# Reshaping a nanobody interface with BipA

The target was the bacterial GTP-binding protein TypA/BipA, possibly a single domain of it: MVRRFDSFDEYKGEIPQRANGVAIAQEEGVSTGYALFSIQERVQMFIEPGIKVYEGMIIGMNSRSDDMIVNPCKAKKATNMRASGNDDAIKLSPPRTFTLEEALEFINNDELVEVVPDDIRIRKKILNELERRRSGR

The starting binder was a 117-residue nanobody: QVQLQESGGGLVQAGGSLRLSCKASGIISDIDSMTWYRQAPGKERELVALILRSGRTFTVDSVKGRFTISRDNVQNTVYLEMNNLKPEDTAVYYCNANRLLRGLDYWGQGTQVTVSS

A model of the two together, with the target as the first chain:
Amino acid sequence: MVRRFDSFDEYKGEIPQRANGVAIAQEEGVSTGYALFSIQERVQMFIEPGIKVYEGMIIGMNSRSDDMIVNPCKAKKATNMRASGNDDAIKLSPPRTFTLEEALEFINNDELVEVVPDDIRIRKKILNELERRRSGR
Amino acid sequence: QVQLQESGGGLVQAGGSLRLSCKASGIISDIDSMTWYRQAPGKERELVALILRSGRTFTVDSVKGRFTISRDNVQNTVYLEMNNLKPEDTAVYYCNANRLLRGLDYWGQGTQVTVSS
Repeated sequence: MVRRFDSFDEYKGEIPQRANGVAIAQEEGVSTGYALFSIQERVQMFIEPGIKVYEGMIIGMNSRSDDMIVNPCKAKKATNMRASGNDDAIKLSPPRTFTLEEALEFINNDELVEVVPDDIRIRKKILNELERRRSGR
Repeated sequence: QVQLQESGGGLVQAGGSLRLSCKASGIISDIDSMTWYRQAPGKERELVALILRSGRTFTVDSVKGRFTISRDNVQNTVYLEMNNLKPEDTAVYYCNANRLLRGLDYWGQGTQVTVSS
């Protein structure tokens, strides 16, 4: 069962908006250590290798203020280290995890929180990039 | 637009050494990583070594201790120092530049390395 939430409770009042943009997954796939090794240079990650992602899923917080479309599944067939599990030998920063309250405090108005049995995920409200740009009114 | 030019390939005897160069030009300010790949005849392209914008590197186990990736920021050139070369290192070596934004890749045309026994 998936439950989606798009705002914080009125008891807290208005939530300050974050200054940072987010890293948004470009397409459906499974995250790789190869891709995350590069991504972690600019992004505080919310996921580790081997996590299923989808277009529009927020996989981390950008160090800059702009949102950034990234491919966390990149190099799936390009390296020995993926085939042998060498991704685990790459030094990755531990991902940030969220409680529901922390996630609701984190999101902007065009984002929402998904609650699933084993995880809390953050995503854009409109998943498709082109539709999202066209609807930015 | 990024252009990559590899050089330094050639024919060398087993146990020998080569240094590959990859010069980057064009709009290079946003390149997040540079990677050497190789492809032997009839095989899939495989990663050899990479260097991040920060200077952090990764080298695959099969060439660790023999190959070293490095970068010259003044010349905008990435090097692959290859020592103690073996016949199984024979391949076309490709330079790749990657921007995290949209996962964009730029590829050179490759340089042939041939290691004779």

The site included a target helix running from Y34 to R42, a strand carrying M68 and I69, nearby loops, and E129 and R133 on another helix. Numbering is sequential along each chain rather than by an antibody scheme. All structures and binding effects described here were computed, not measured in a laboratory. Each round mutated the best binder so far, called the working design.

## CDR2 and CDR3 at the helix and strand

The first round tried L52Y/R102M. Binder L52 had rested against target F37, S38 and E41, while R102 made a backbone hydrogen bond with target I69 and a salt bridge with E129. The predicted consequence was greatly weakened binding, and both mutations were dropped. The variant could not be placed reliably on the target. Tyrosine may have crowded the helix, and methionine cannot form a salt bridge, but their effects were not separated.

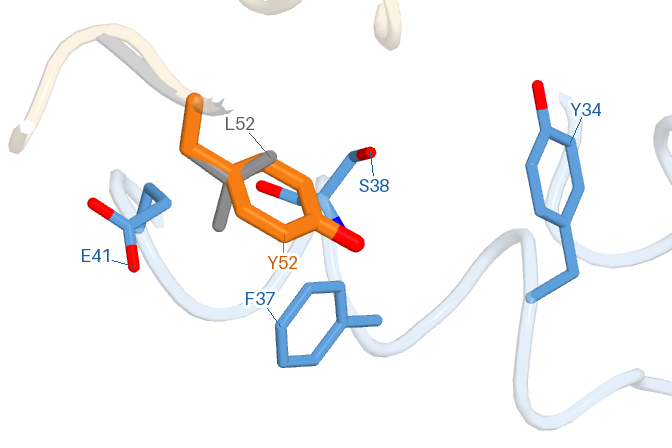
L52Y laid onto the earlier pose beside target Y34, F37, S38 and E41, with the old side chain gray, the new one orange and target residues blue. These views use one predicted model apiece and draw its polar contacts as dashes; some don't hold up in repeat predictions, and the text doesn't count them.

Next came L101A in CDR3, where the leucine had only grazed target M68 and I69. Modelled binding came out stronger, and this variant became the working design. The alanine packed against M68, so a smaller side chain may have let the loop settle closer to the strand.

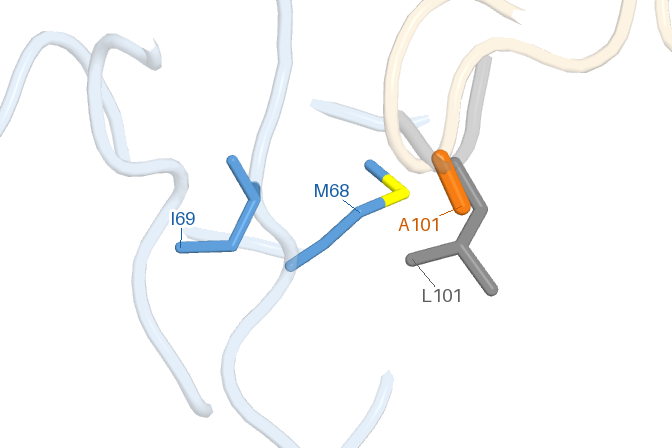
L101A beside target M68 and I69.

F58L/R102Y followed. Binder F58 lay against target I90, and R102 held I69 and E129 while sitting near the like-charged target R133. Incorporating the pair was predicted to boost affinity, and both were kept. L58 touched target F37, M81, A83 and I90. Y102 retained the backbone bond, packed against I69 and E129, and hydrogen-bonded to E129, although framework contacts with target K76 and T79 disappeared. Better packing or relief of charge repulsion could explain the gain, with neither mutation earning sole credit.

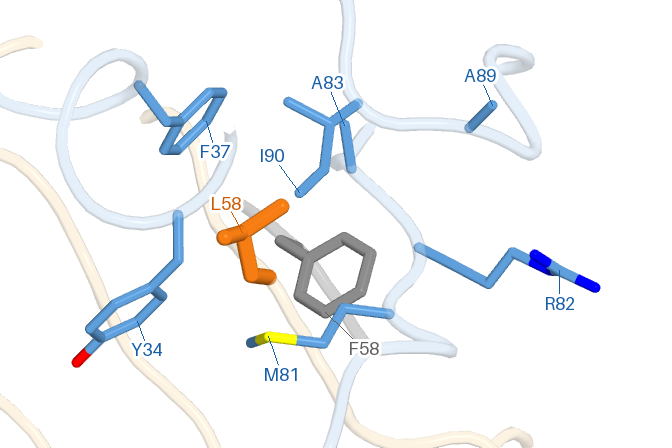
F58L among target residues including F37, M81, A83 and I90.

T57H/T59E changed CDR2 threonines whose backbones hydrogen-bonded to target S84 and R82, respectively. The binder was expected to hold the target about as before, and the working design stayed. H57 merely brushed target F37, and E59 had no lasting contact. Both backbone bonds were gone, suggesting that they had contributed little.

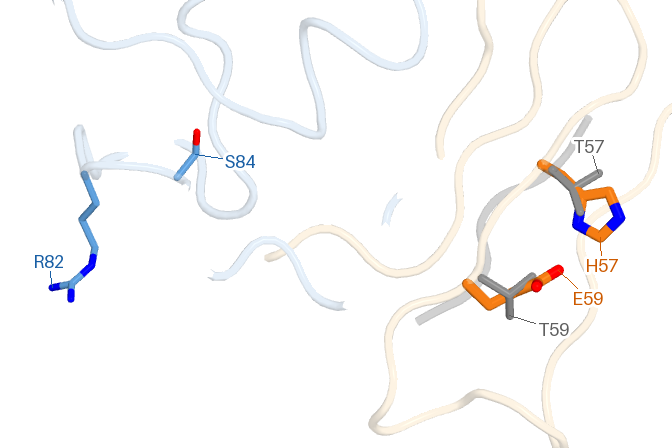
T57H/T59E beside target R82 and S84.

## CDR3 around target I69

In L100I/Y102G, the binder's leucine had packed against target S38, I39 and R42, and its tyrosine against I69 and E129. The computed consequence was weakened binding, so the pair was discarded. I100 additionally reached target M68 and V70, while G102 kept only the backbone bond. The binder also shifted, separating its R56 from target F37 and its K64 from target D88. Losing the aromatic ring was a plausible cause, though the isoleucine may have contributed.

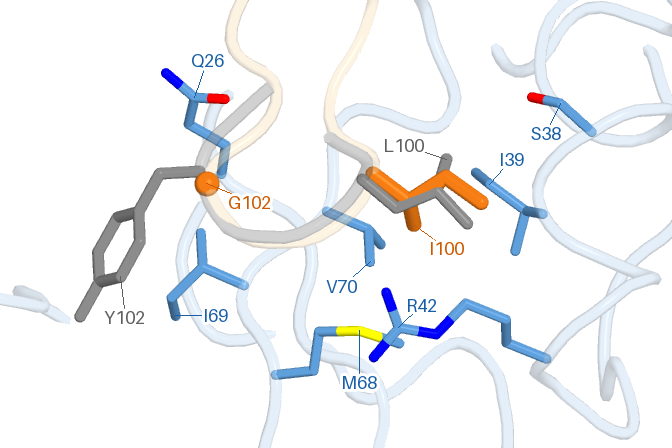
L100I/Y102G with target residues including S38, I39, R42, M68, I69 and V70.

T59E/Y102F replaced the threonine bonded to target R82 and removed the tyrosine's hydroxyl beside target E129. Predicted binding came out about equal to that of the working design, which was retained. E59 again found no steady partner. F102 preserved the packing and the I69 backbone bond, and gained a backbone hydrogen bond to target Q26. The ring therefore seemed to matter more than the hydrogen bond to E129.

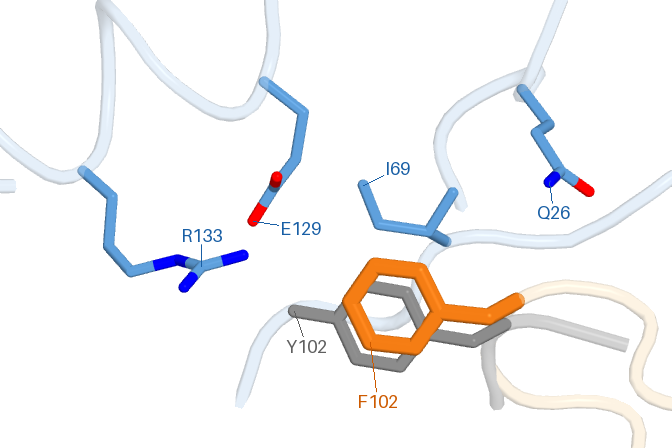
Y102F beside target Q26, I69, E129 and R133.

N98G/Y102L altered a CDR3 asparagine that skimmed target K74, along with the tyrosine lying on I69 and E129. Incorporating these mutations reduced the predicted affinity, and neither was kept. G98 made no stable contact. L102 still held I69 but lost E129, while binder L100 picked up target M68. Leucine perhaps covered this surface less well than a flat ring, and glycine may also have loosened the loop.

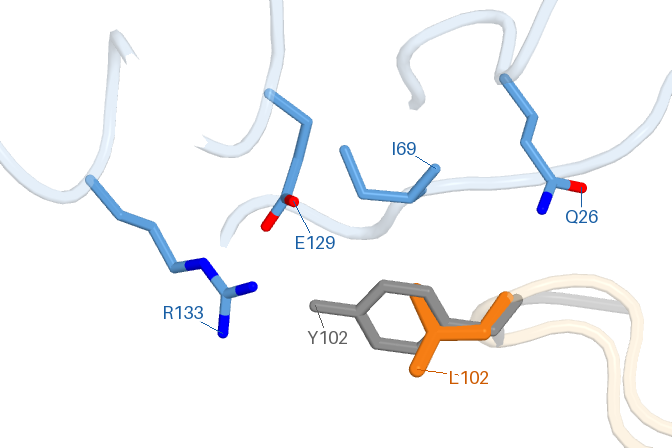
Y102L beside target Q26, I69, E129 and R133.

## Around target E41 and R42

The next round introduced L52V/G103A. Binder L52 sat on target F37, S38 and E41, and G103 by then only brushed Q26. The resulting binder was predicted to bind more avidly, and it became the working design. V52 kept the same helix partners, and neighbouring S54 gained a backbone hydrogen bond to E41. A103 lightly touched target Q26, I69 and N71. Valine may have let CDR2 approach more closely, or alanine may have stiffened CDR3; the round could not distinguish these explanations.

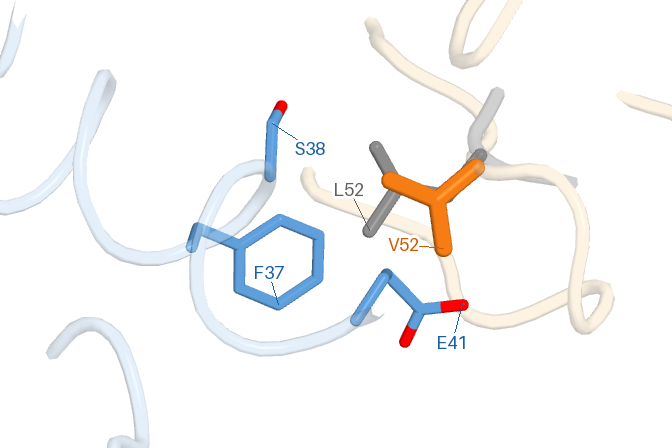
L52V against target F37, S38 and E41.

D32F/T57I replaced the CDR1 aspartate that formed a salt bridge with target R42, and a threonine that now just grazed target F37. The modelled consequence was severely weakened binding, and the pair was rejected. No dependable binding arrangement emerged. Removing the negative charge opposite R42 was a likely cause, although T57I was not tested separately.

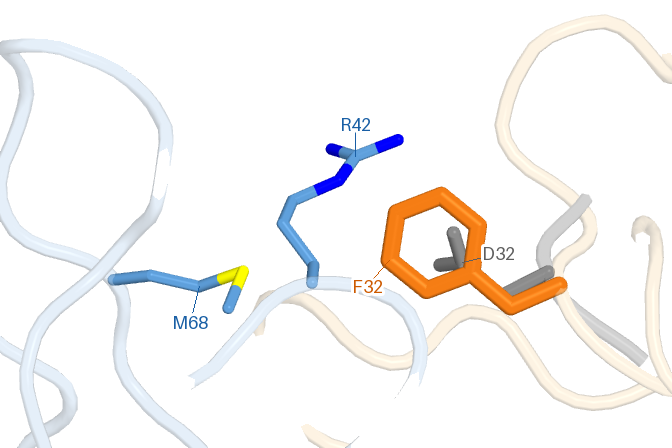
D32F near target R42 and M68.

R53K exchanged one positive CDR2 side chain for another, where the arginine had made only glancing contact with target E41. Computed binding came out level with the working design, so arginine stayed. Lysine touched E41 just as lightly, as might be expected of a conservative change at the edge of an interface.

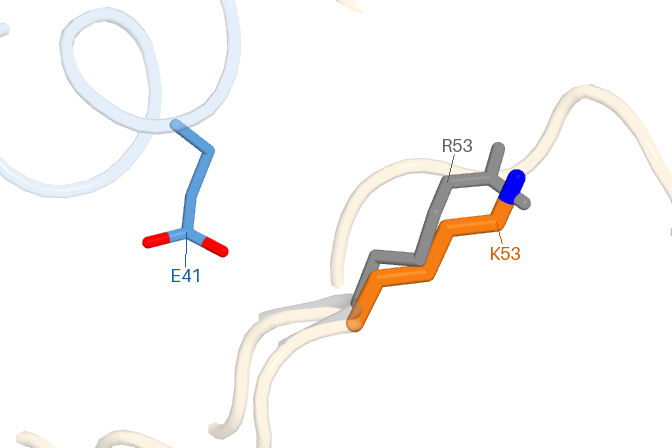
R53K beside target E41.

## Across the helix and strand

T57Y/Y102V changed the binder threonine skimming target F37 and the tyrosine engaging I69 and E129. Incorporating the pair was predicted to reduce affinity sharply, and it was set aside. Y57 remained marginal, while V102 lost E129 and the backbone bond, leaving only faint contact with I69. A short, branched side chain may have been unable to seat CDR3 on the strand, though Y57 could have shared the cost.

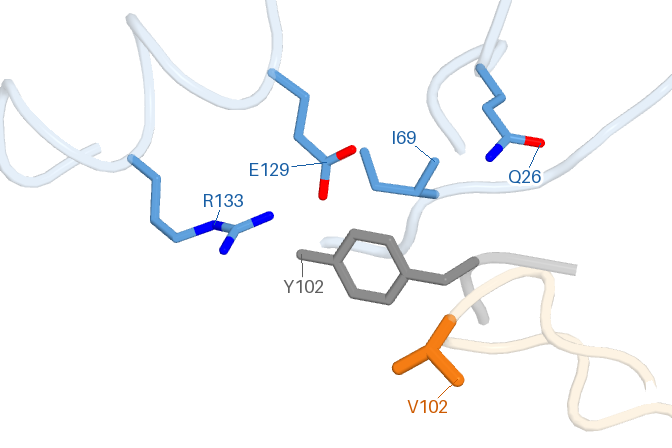
Y102V beside target Q26, I69, E129 and R133.

D32F/L100F put aromatic rings in place of the aspartate paired with target R42 and the leucine resting on S38, I39 and R42. The binder was expected to bind far less avidly, and the working design stood. There was no trustworthy pose from which to read contacts. Both variants containing D32F had ended this way, which strengthened the case for the salt bridge, although F100 may also have crowded the helix.

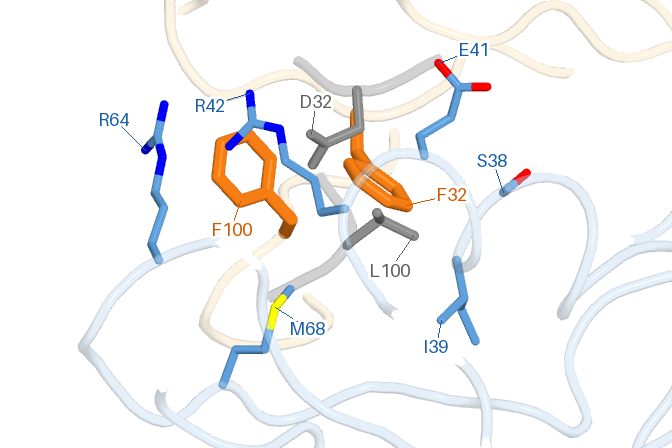
D32F/L100F with target S38, I39, E41, R42, R64 and M68.

R56A/Y102L came next. Binder R56 had packed on target F37, hydrogen-bonded to its backbone and formed a salt bridge with E41, while Y102 held I69 and E129. The predicted consequence was much weaker binding, and both mutations were dropped. A56 retained only the F37 packing, and L102 scarcely reached I69. The loss was larger than in the earlier Y102L round, possibly because both CDR2 and CDR3 gave up polar contacts, though the working design also differed.

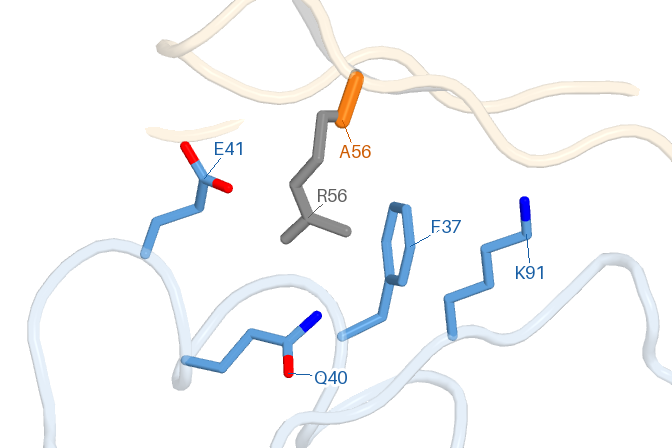
R56A beside target F37, Q40, E41 and K91.

R53K/Y102G revisited the arginine at the fringe of target E41 and the tyrosine on I69 and E129. Modelled binding came out weaker than for the working design, which remained unchanged. K53 still grazed E41, and G102 kept just its backbone bond. Because R53K alone had been neutral in this same design, the loss most likely came from removing the tyrosine side chain.

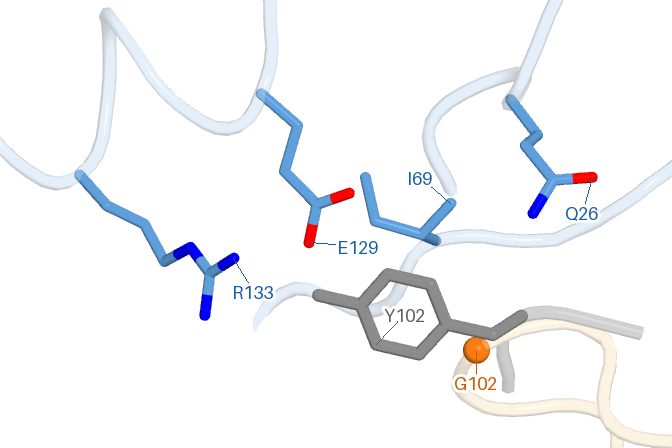
Y102G beside target Q26, I69, E129 and R133.

## Target Y34 and F37

L50Q placed a polar amide where a CDR2 leucine had leaned on target F37. Incorporating it left predicted affinity essentially unaltered, and it was not adopted. Q50 packed against and hydrogen-bonded to target Y34, while framework E44 and R45 gained contacts with target T79 and A78, respectively. These interactions may simply have offset the lost F37 packing.

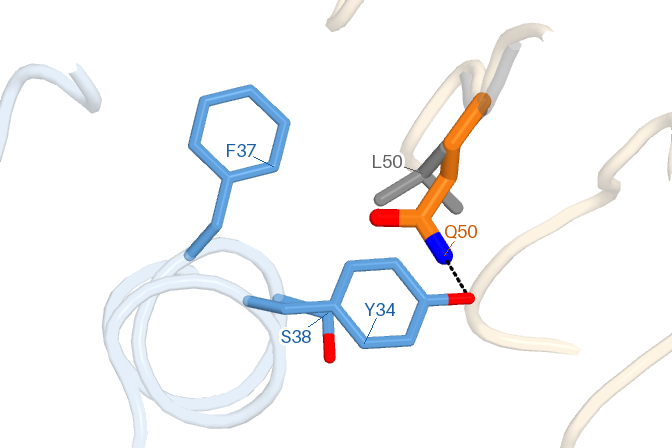
L50Q beside target Y34, F37 and S38.

## The whole interface

The best design carried L52V/F58L/L101A/R102Y/G103A. It had a confidently modelled interface and was predicted to bind far better than the starting nanobody.

Its sequence was: QVQLQESGGGLVQAGGSLRLSCKASGIISDIDSMTWYRQAPGKERELVALIVRSGRTLTVDSVKGRFTISRDNVQNTVYLEMNNLKPEDTAVYYCNANRLAYALDYWGQGTQVTVSS

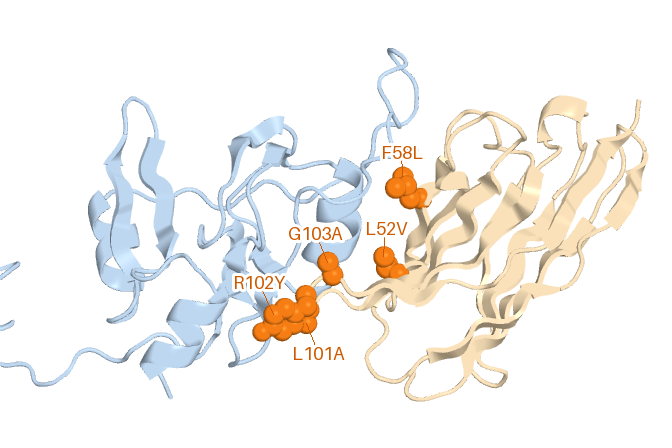
The final complex, with the target pale blue, the binder pale orange and side chains that differ from the start shown as orange spheres.

On the target helix, the predictions favored modest hydrophobic side chains flanked by complementary charges. Binder V52 and L58 covered target F37, and L100 lay on S38, I39 and R42. Binder D32 paired with target R42, while R56 and S54 engaged E41. At the target strand, the predictions favored a small residue at binder position 101 and an aromatic ring, tyrosine or phenylalanine, at 102, with its backbone bonded to I69 and its ring reaching E129. Alanine at 103 accompanied a gain, but its own share was unresolved.

Binder positions 50, 53 and 59 tolerated the substitutions tried. The predictions argued against removing the charges at 32 and 56, adding bulky rings at 52 or 100, and putting glycine or an aliphatic side chain at 102. Those cautions came from paired mutations, so the contribution of each position remained an inference.